Antibody Fv variants against an Actinoplanes PEGA domain-containing protein

The target was a PEGA domain-containing protein from Actinoplanes, with this sequence: MTVIATLLVEGPPRSLAVLARAFTITVDGQVKGKVRAGRRLALALPPGAHSVQARDGVQAGPPLPVRLGPGLTTRIRVNRDGAGRPHLTETGPG

The starting Fv, numbered sequentially along each chain, was: VH: EVQLVESGGGLVQPGGSLRLSCAASGFTIDDYYIHWVRQAPGKGLEWVAYINVEQESKSYADSVKGRFTISADTSKNTAYLQMNSLRAEDTAVYYCARNAGDEDVYYAGGLGGQFAYWGQGTLVTVSS VL: DIQMTQSPSSLSASVGDRVTITCRASQSIYNFLAWYQQKPGKAPKLLIYSASSLQSGVPSRFSGSRSGTDFTLTISSLQPEDFATYYCQQGLDTPYTFGQGTKVEIK

Structure prediction before any mutation:
Amino acid sequence: MTVIATLLVEGPPRSLAVLARAFTITVDGQVKGKVRAGRRLALALPPGAHSVQARDGVQAGPPLPVRLGPGLTTRIRVNRDGAGRPHLTETGPG
Amino acid sequence: EVQLVESGGGLVQPGGSLRLSCAASGFTIDDYYIHWVRQAPGKGLEWVAYINVEQESKSYADSVKGRFTISADTSKNTAYLQMNSLRAEDTAVYYCARNAGDEDVYYAGGLGGQFAYWGQGTLVTVSS
Amino acid sequence: DIQMTQSPSSLSASVGDRVTITCRASQSIYNFLAWYQQKPGKAPKLLIYSASSLQSGVPSRFSGSRSGTDFTLTISSLQPEDFATYYCQQGLDTPYTFGQGTKVEIK
């Protein structure tokens, strides 16, 4: 039996400037949830390759390819780039 | 300490309406999935609905879809189940429950669908 | 919808007995299975989450295991306070579904 993988999507650190907006997270083209500053979204996904994208309501960021290992947690963080566009980075093992 | 207290149950005729309340303390309901689960007398457990305020997400069992509405008032830290067009088969003890897991993590499936804390239940009887 | 088939529907046992309750999912639910204990007139109480993780405050005589789509709750040495009805429940996808329950009675 396949062991599920976990994708942990972390919002940016909490600060006064970022309190208002959630990022919508899609995986393989499907909305999986939202994440705000100081919060995390834990997604149970099949192991293997996935494409993850963050959106802030009007702008979508570039997709991030990830490879999820069975029984493992892969951590990514959503932030904004210098132009305010959502941006995902893999933060490595915690 | 985490607590959930249901209220609003009672006796109602078929076709009637009731609103159930689930008052939460010891945590902020916005941070969790809040579920309603019911149990007909002498029967097993049946999931009814959930709400997650911050995720802007709701879901209903097919048996209640279109008749029941789940909502929350964050200023009162209370979830509600508005039950309309009630039928005899809706007779049950109604529990509210909070998902397992950490307060700063939203679990899409998994711990979001496993119920760590339960209220005491409130009885709804639908009878002519 | 994911169906949960629980077995047996009831059992009789003595204090000190090893008790095993099984639950089978109609499709893969990975480890997203919870076990609950319910006493008459009371709300259910979470015992095991994620198939094998013991909830805080639950005695270590309770354990859960998984083999494929088959899940087992084991009580290693039954105590007087363990006479109750037990439910499995899948937490993978809505509608979240429960097994029909297993009533554990005094022999």

All structures and binding outcomes here were predicted by computer, and none was measured.

The first variant, VH Y106T, had much higher predicted affinity than the starting Fv. In CDR-H3, the tyrosine had rested against target R39 while its backbone hydrogen-bonded to the strand at target R40 and A42. Threonine kept that pairing, hydrogen-bonded to R39 and packed against target L41. VH D31 also closed against R39, although VH E54 lost its salt bridge to target R36. A short, β-branched residue favors an extended backbone, which probably suited this strand pairing. The variant became the template.

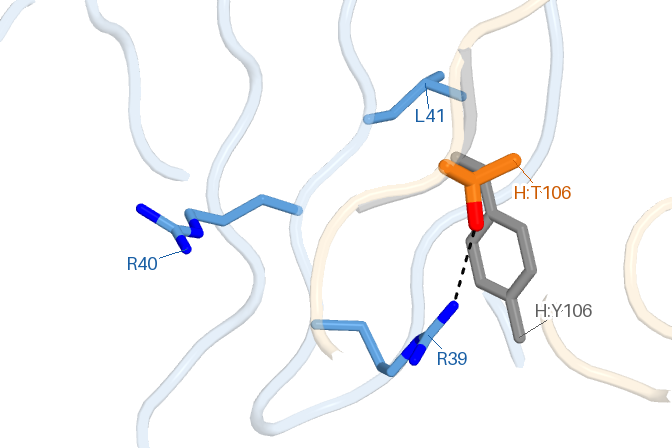
VH Y106T beside target R39, R40 and L41, with the old side chain gray, the new one orange and target residues blue. Only one of the repeated predictions is pictured each time, with dashes for its possible hydrogen bonds; the text follows the consensus of the predictions, so the two can differ.

With VH Q55E, predicted affinity fell sharply. The CDR-H2 glutamine had hydrogen-bonded to the backbone of target K34, but the variant could not be docked with confidence, so its contacts were unknown. Glutamate lacks the amide's hydrogen-bond donor and would have made three acidic residues in a row, either of which might have mattered. Q55 was retained.

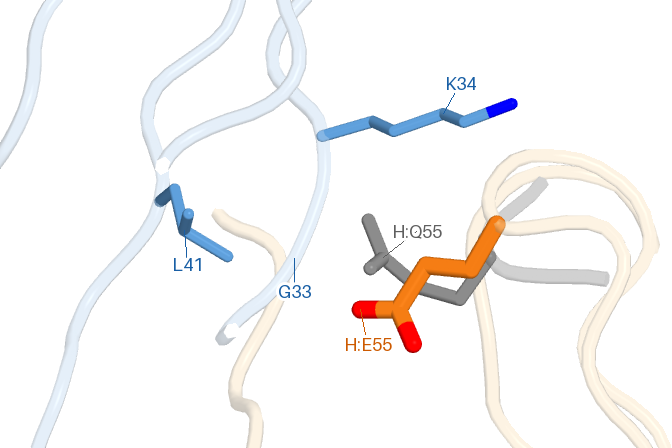
VH Q55E with target G33, K34 and L41.

VH V105F lowered predicted affinity. The CDR-H3 valine had packed against target R40, and phenylalanine kept that contact while also reaching target L8. The contacts did not explain the loss, though giving up a β-branched residue in the paired strand may have contributed. Valine stayed.

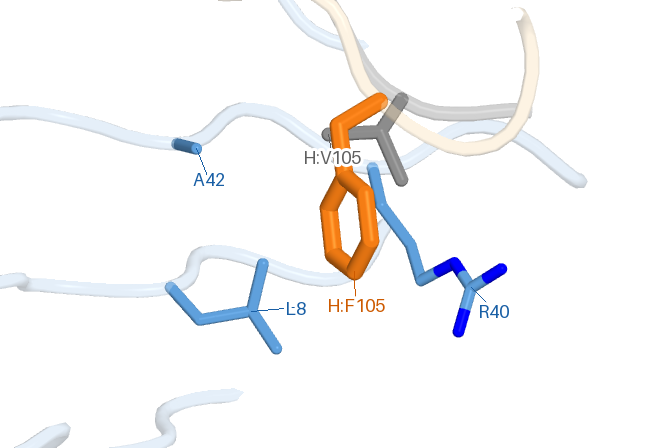
VH V105F with target L8, R40 and A42.

Predicted affinity rose with VH A108I, further along CDR-H3. Alanine had offered only backbone hydrogen bonding to target A42. Isoleucine extended the pairing to target A44 and packed against target L41 and L43, while the salt bridge from VH E54 to target R36 returned. The branched hydrocarbon seemed well matched to the two leucines, which project from the same face of the strand. This substitution joined the template.

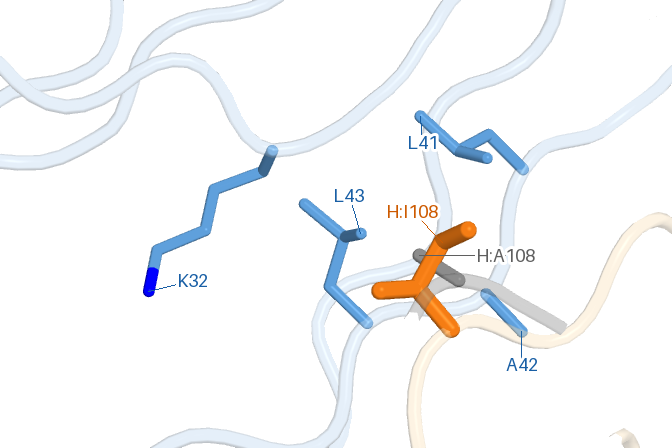
VH A108I with target K32, L41, A42 and L43.

In CDR-L1, VL F32L gave higher predicted affinity. Phenylalanine had lain against target I4 and A44, whereas leucine packed only on I4. Its neighbors gained, however: VL Y30 reached target P46, and VL N31 packed on target V3 and hydrogen-bonded to the backbone of I4. The smaller side chain apparently let the loop settle against the target's N-terminal segment. L32 was carried forward.

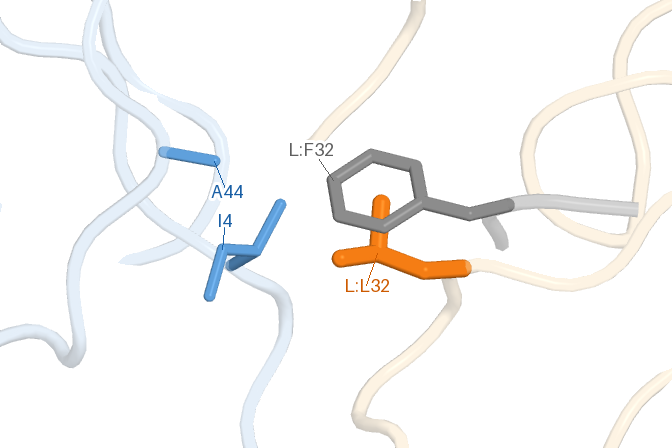
VL F32L with target I4 and A44.

VH T106W had lower predicted affinity than the updated template. Tryptophan preserved the backbone pairing and leaned on target R39, but gave up threonine's hydrogen bond to R39 and its contact with target L41. VH D31 no longer packed on R39, and VH E54 lost both its salt bridge to R39 and its backbone hydrogen bond to target R36. Together with the original tyrosine, this suggested that large rings fitted here less well than threonine, which was kept.

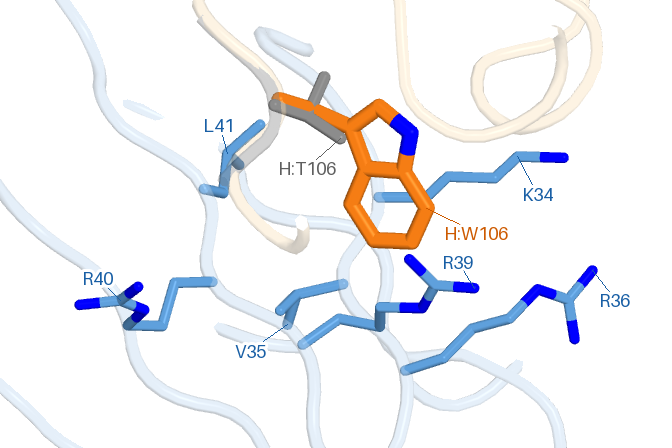
VH T106W with target K34, V35, R36, R39, R40 and L41.

VL Y30I reduced predicted affinity. The CDR-L1 tyrosine had spanned target T2, I4 and P46. Isoleucine held T2 and I4 and added target V3, but missed P46, and the backbone hydrogen bond from VH E54 to target R36 also disappeared. Aromatic rings pack well against proline, so that lost contact was a plausible cause. The template was unchanged.

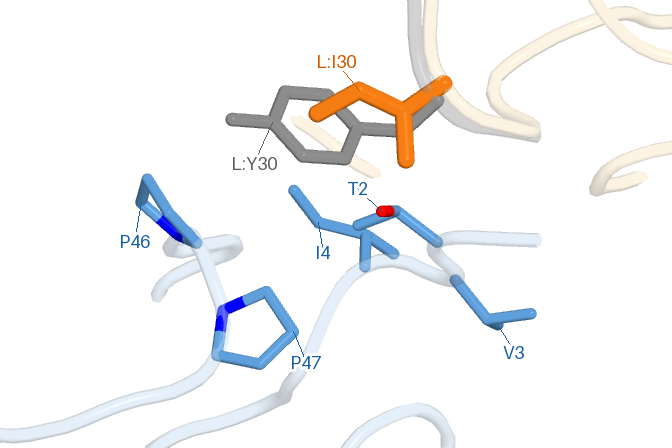
VL Y30I with target T2, V3, I4, P46 and P47.

For VL Y30L, predicted affinity was also lower. Leucine contacted target T2 and I4 but not P46, with no other contacts lost. This strengthened the inference that hydrophobicity alone was insufficient and that the ring's reach mattered. Tyrosine remained.

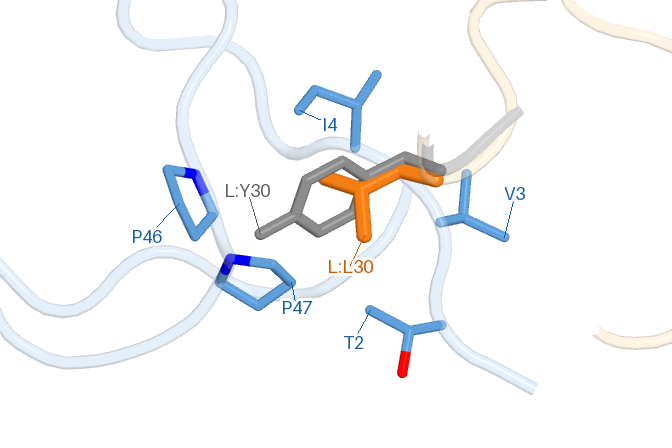
VL Y30L with target T2, V3, I4, P46 and P47.

VL L32H brought predicted affinity down. Where leucine had packed against target I4, histidine merely grazed I4 and A44. VL Y30 came away from target T2 and P46, and VH E54 lost its backbone hydrogen bond to target R36. A polar ring was probably a poor match for this nonpolar patch, and leucine, which had now outperformed two rings, was retained.

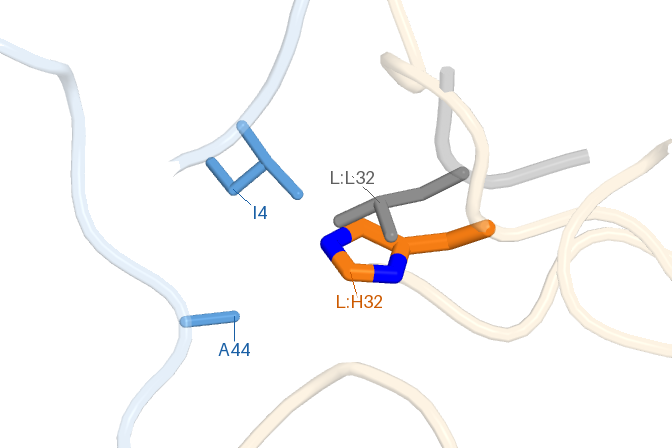
VL L32H with target I4 and A44.

VH E54S left predicted affinity about the same. The CDR-H2 glutamate had formed salt bridges with target R36 and R39 and a backbone hydrogen bond to R36. Serine only brushed target K34 and R36, and VH T106 lost its hydrogen bond to R39. The ion pairs may have been worth little, as is common when water competes for surface charges. The template kept E54.

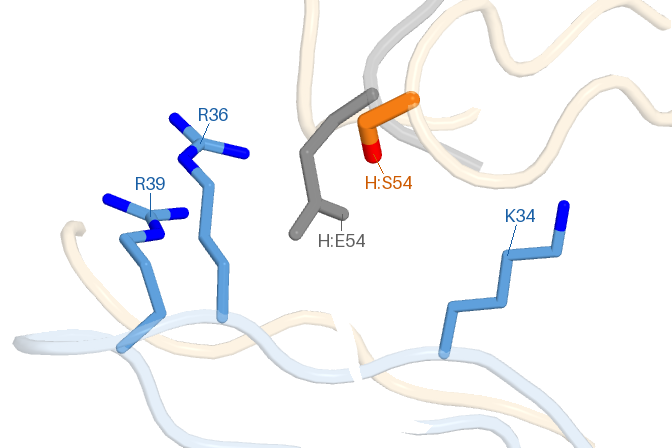
VH E54S with target K34, R36 and R39.

Predicted affinity was essentially unchanged by VL S28N. Neither serine nor asparagine made a persistent target contact from this CDR-L1 position, consistent with a site outside the binding surface. The substitution was not adopted.

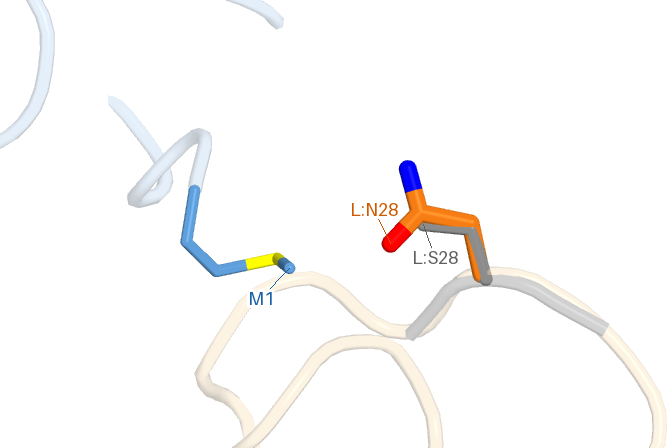
VL S28N with target M1.

VH E54D made no appreciable difference to predicted affinity. The shorter aspartate kept the salt bridge and backbone hydrogen bond to target R36 but no longer paired with target R39. As with serine, that second salt bridge appeared dispensable. The template stood.

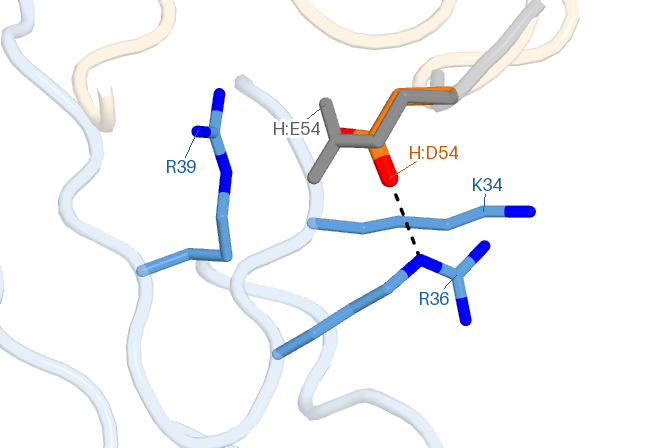
VH E54D with target K34, R36 and R39.

With VH I108Y, predicted affinity dropped. Tyrosine maintained the backbone bonds to target A42 and A44 and the contact with L43, but exchanged target L41 for K32, while VH E54 gained packing on target R39. Of the three residues tried at VH 108, only isoleucine engaged both leucines, which likely explained its advantage. It stayed in the template.

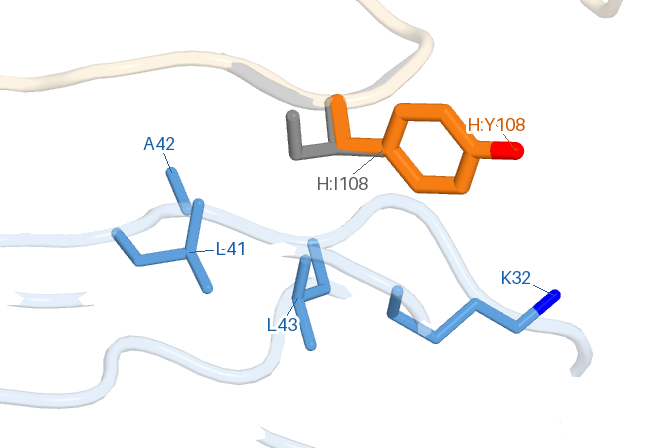
VH I108Y with target K32, L41, A42 and L43.

The charge reversal VH E56R left predicted affinity roughly level. It replaced a CDR-H2 salt bridge to target K34 with a positive charge near target K34 and R36. VH E54 also lost its bonds to R36, and VH Q55 its packing on K34. These changes would ordinarily suggest a penalty, so the contacts did not account for the result. E56 was kept.

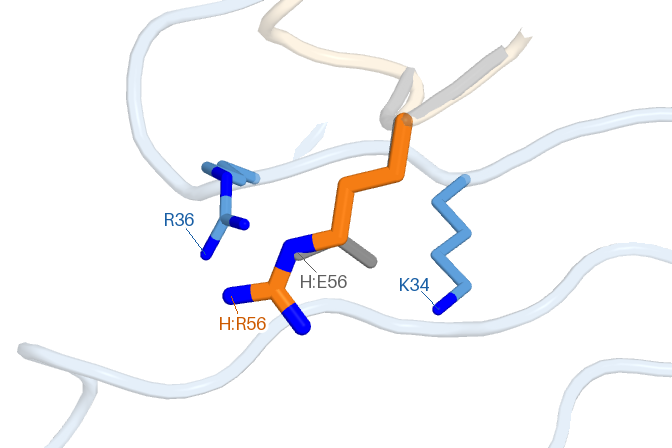
VH E56R with target K34 and R36.

VH E54Q had about the same predicted affinity as the template. Neutral glutamine gave up both salt bridges, instead hydrogen-bonding to and packing against target R36. Like serine, it implied that this position did not require a negative charge. It was not carried forward.

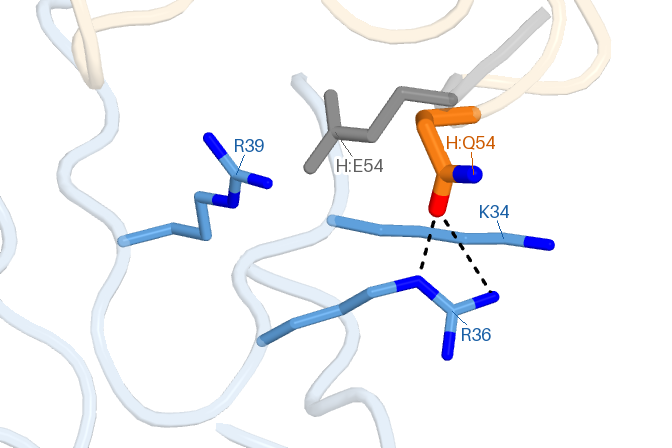
VH E54Q with target K34, R36 and R39.

Predicted affinity was lower for VL Y30E. Of the tyrosine's partners, target T2, I4 and P46, glutamate retained only I4. VL N31 lost its contacts with target V3 and I4, and VH E54 its backbone hydrogen bond to target R36, although VH D31 gained a salt bridge to R36. A carboxylate presumably suited this largely nonpolar surface poorly, and like both aliphatic replacements it missed P46. Y30 was retained.

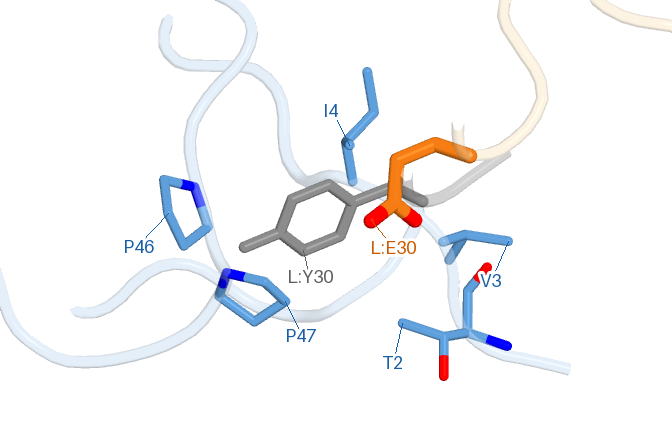
VL Y30E with target T2, V3, I4, P46 and P47.

The best design combined VH Y106T+A108I with VL F32L, and had a confidently modelled interface and much higher predicted affinity than the starting Fv. Its sequence was: VH: EVQLVESGGGLVQPGGSLRLSCAASGFTIDDYYIHWVRQAPGKGLEWVAYINVEQESKSYADSVKGRFTISADTSKNTAYLQMNSLRAEDTAVYYCARNAGDEDVTYIGGLGGQFAYWGQGTLVTVSS VL: DIQMTQSPSSLSASVGDRVTITCRASQSIYNLLAWYQQKPGKAPKLLIYSASSLQSGVPSRFSGSRSGTDFTLTISSLQPEDFATYYCQQGLDTPYTFGQGTKVEIK

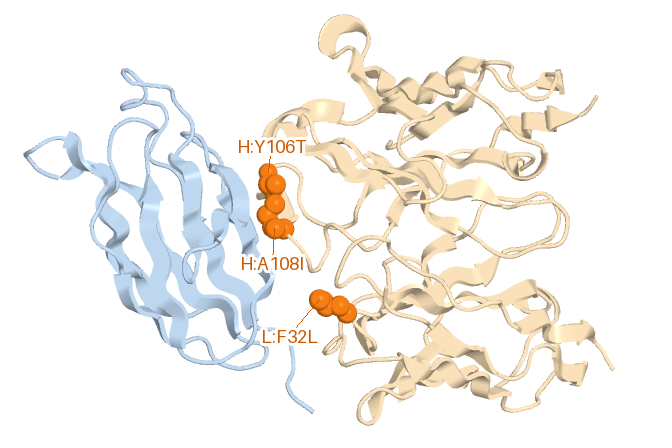
The final complex, with the target pale blue, the Fv pale orange and the side chains that differ from the start as orange spheres.

Overall, the predictions favored a CDR-H3 that paired backbone to backbone with target R39 through A44 and carried β-branched side chains: valine at VH 105, threonine at VH 106 to hydrogen-bond with target R39, and isoleucine at VH 108 to cover target L41 and L43. Aromatic residues did worse at all three positions. Against the target's N-terminal segment, they favored leucine at VL 32 on target I4, over either ring tried, and tyrosine at VL 30 reaching from target T2 to P46, over aliphatic or acidic replacements.

In CDR-H2, the predictions favored glutamine at VH 55, hydrogen-bonded to the backbone of target K34, and strongly disfavored glutamate there. They tolerated the individual substitutions tried at VH 54 and VH 56, despite the basic target residues nearby. In these models the target rewarded strand pairing and well-fitted side chains more than those CDR-H2 salt bridges.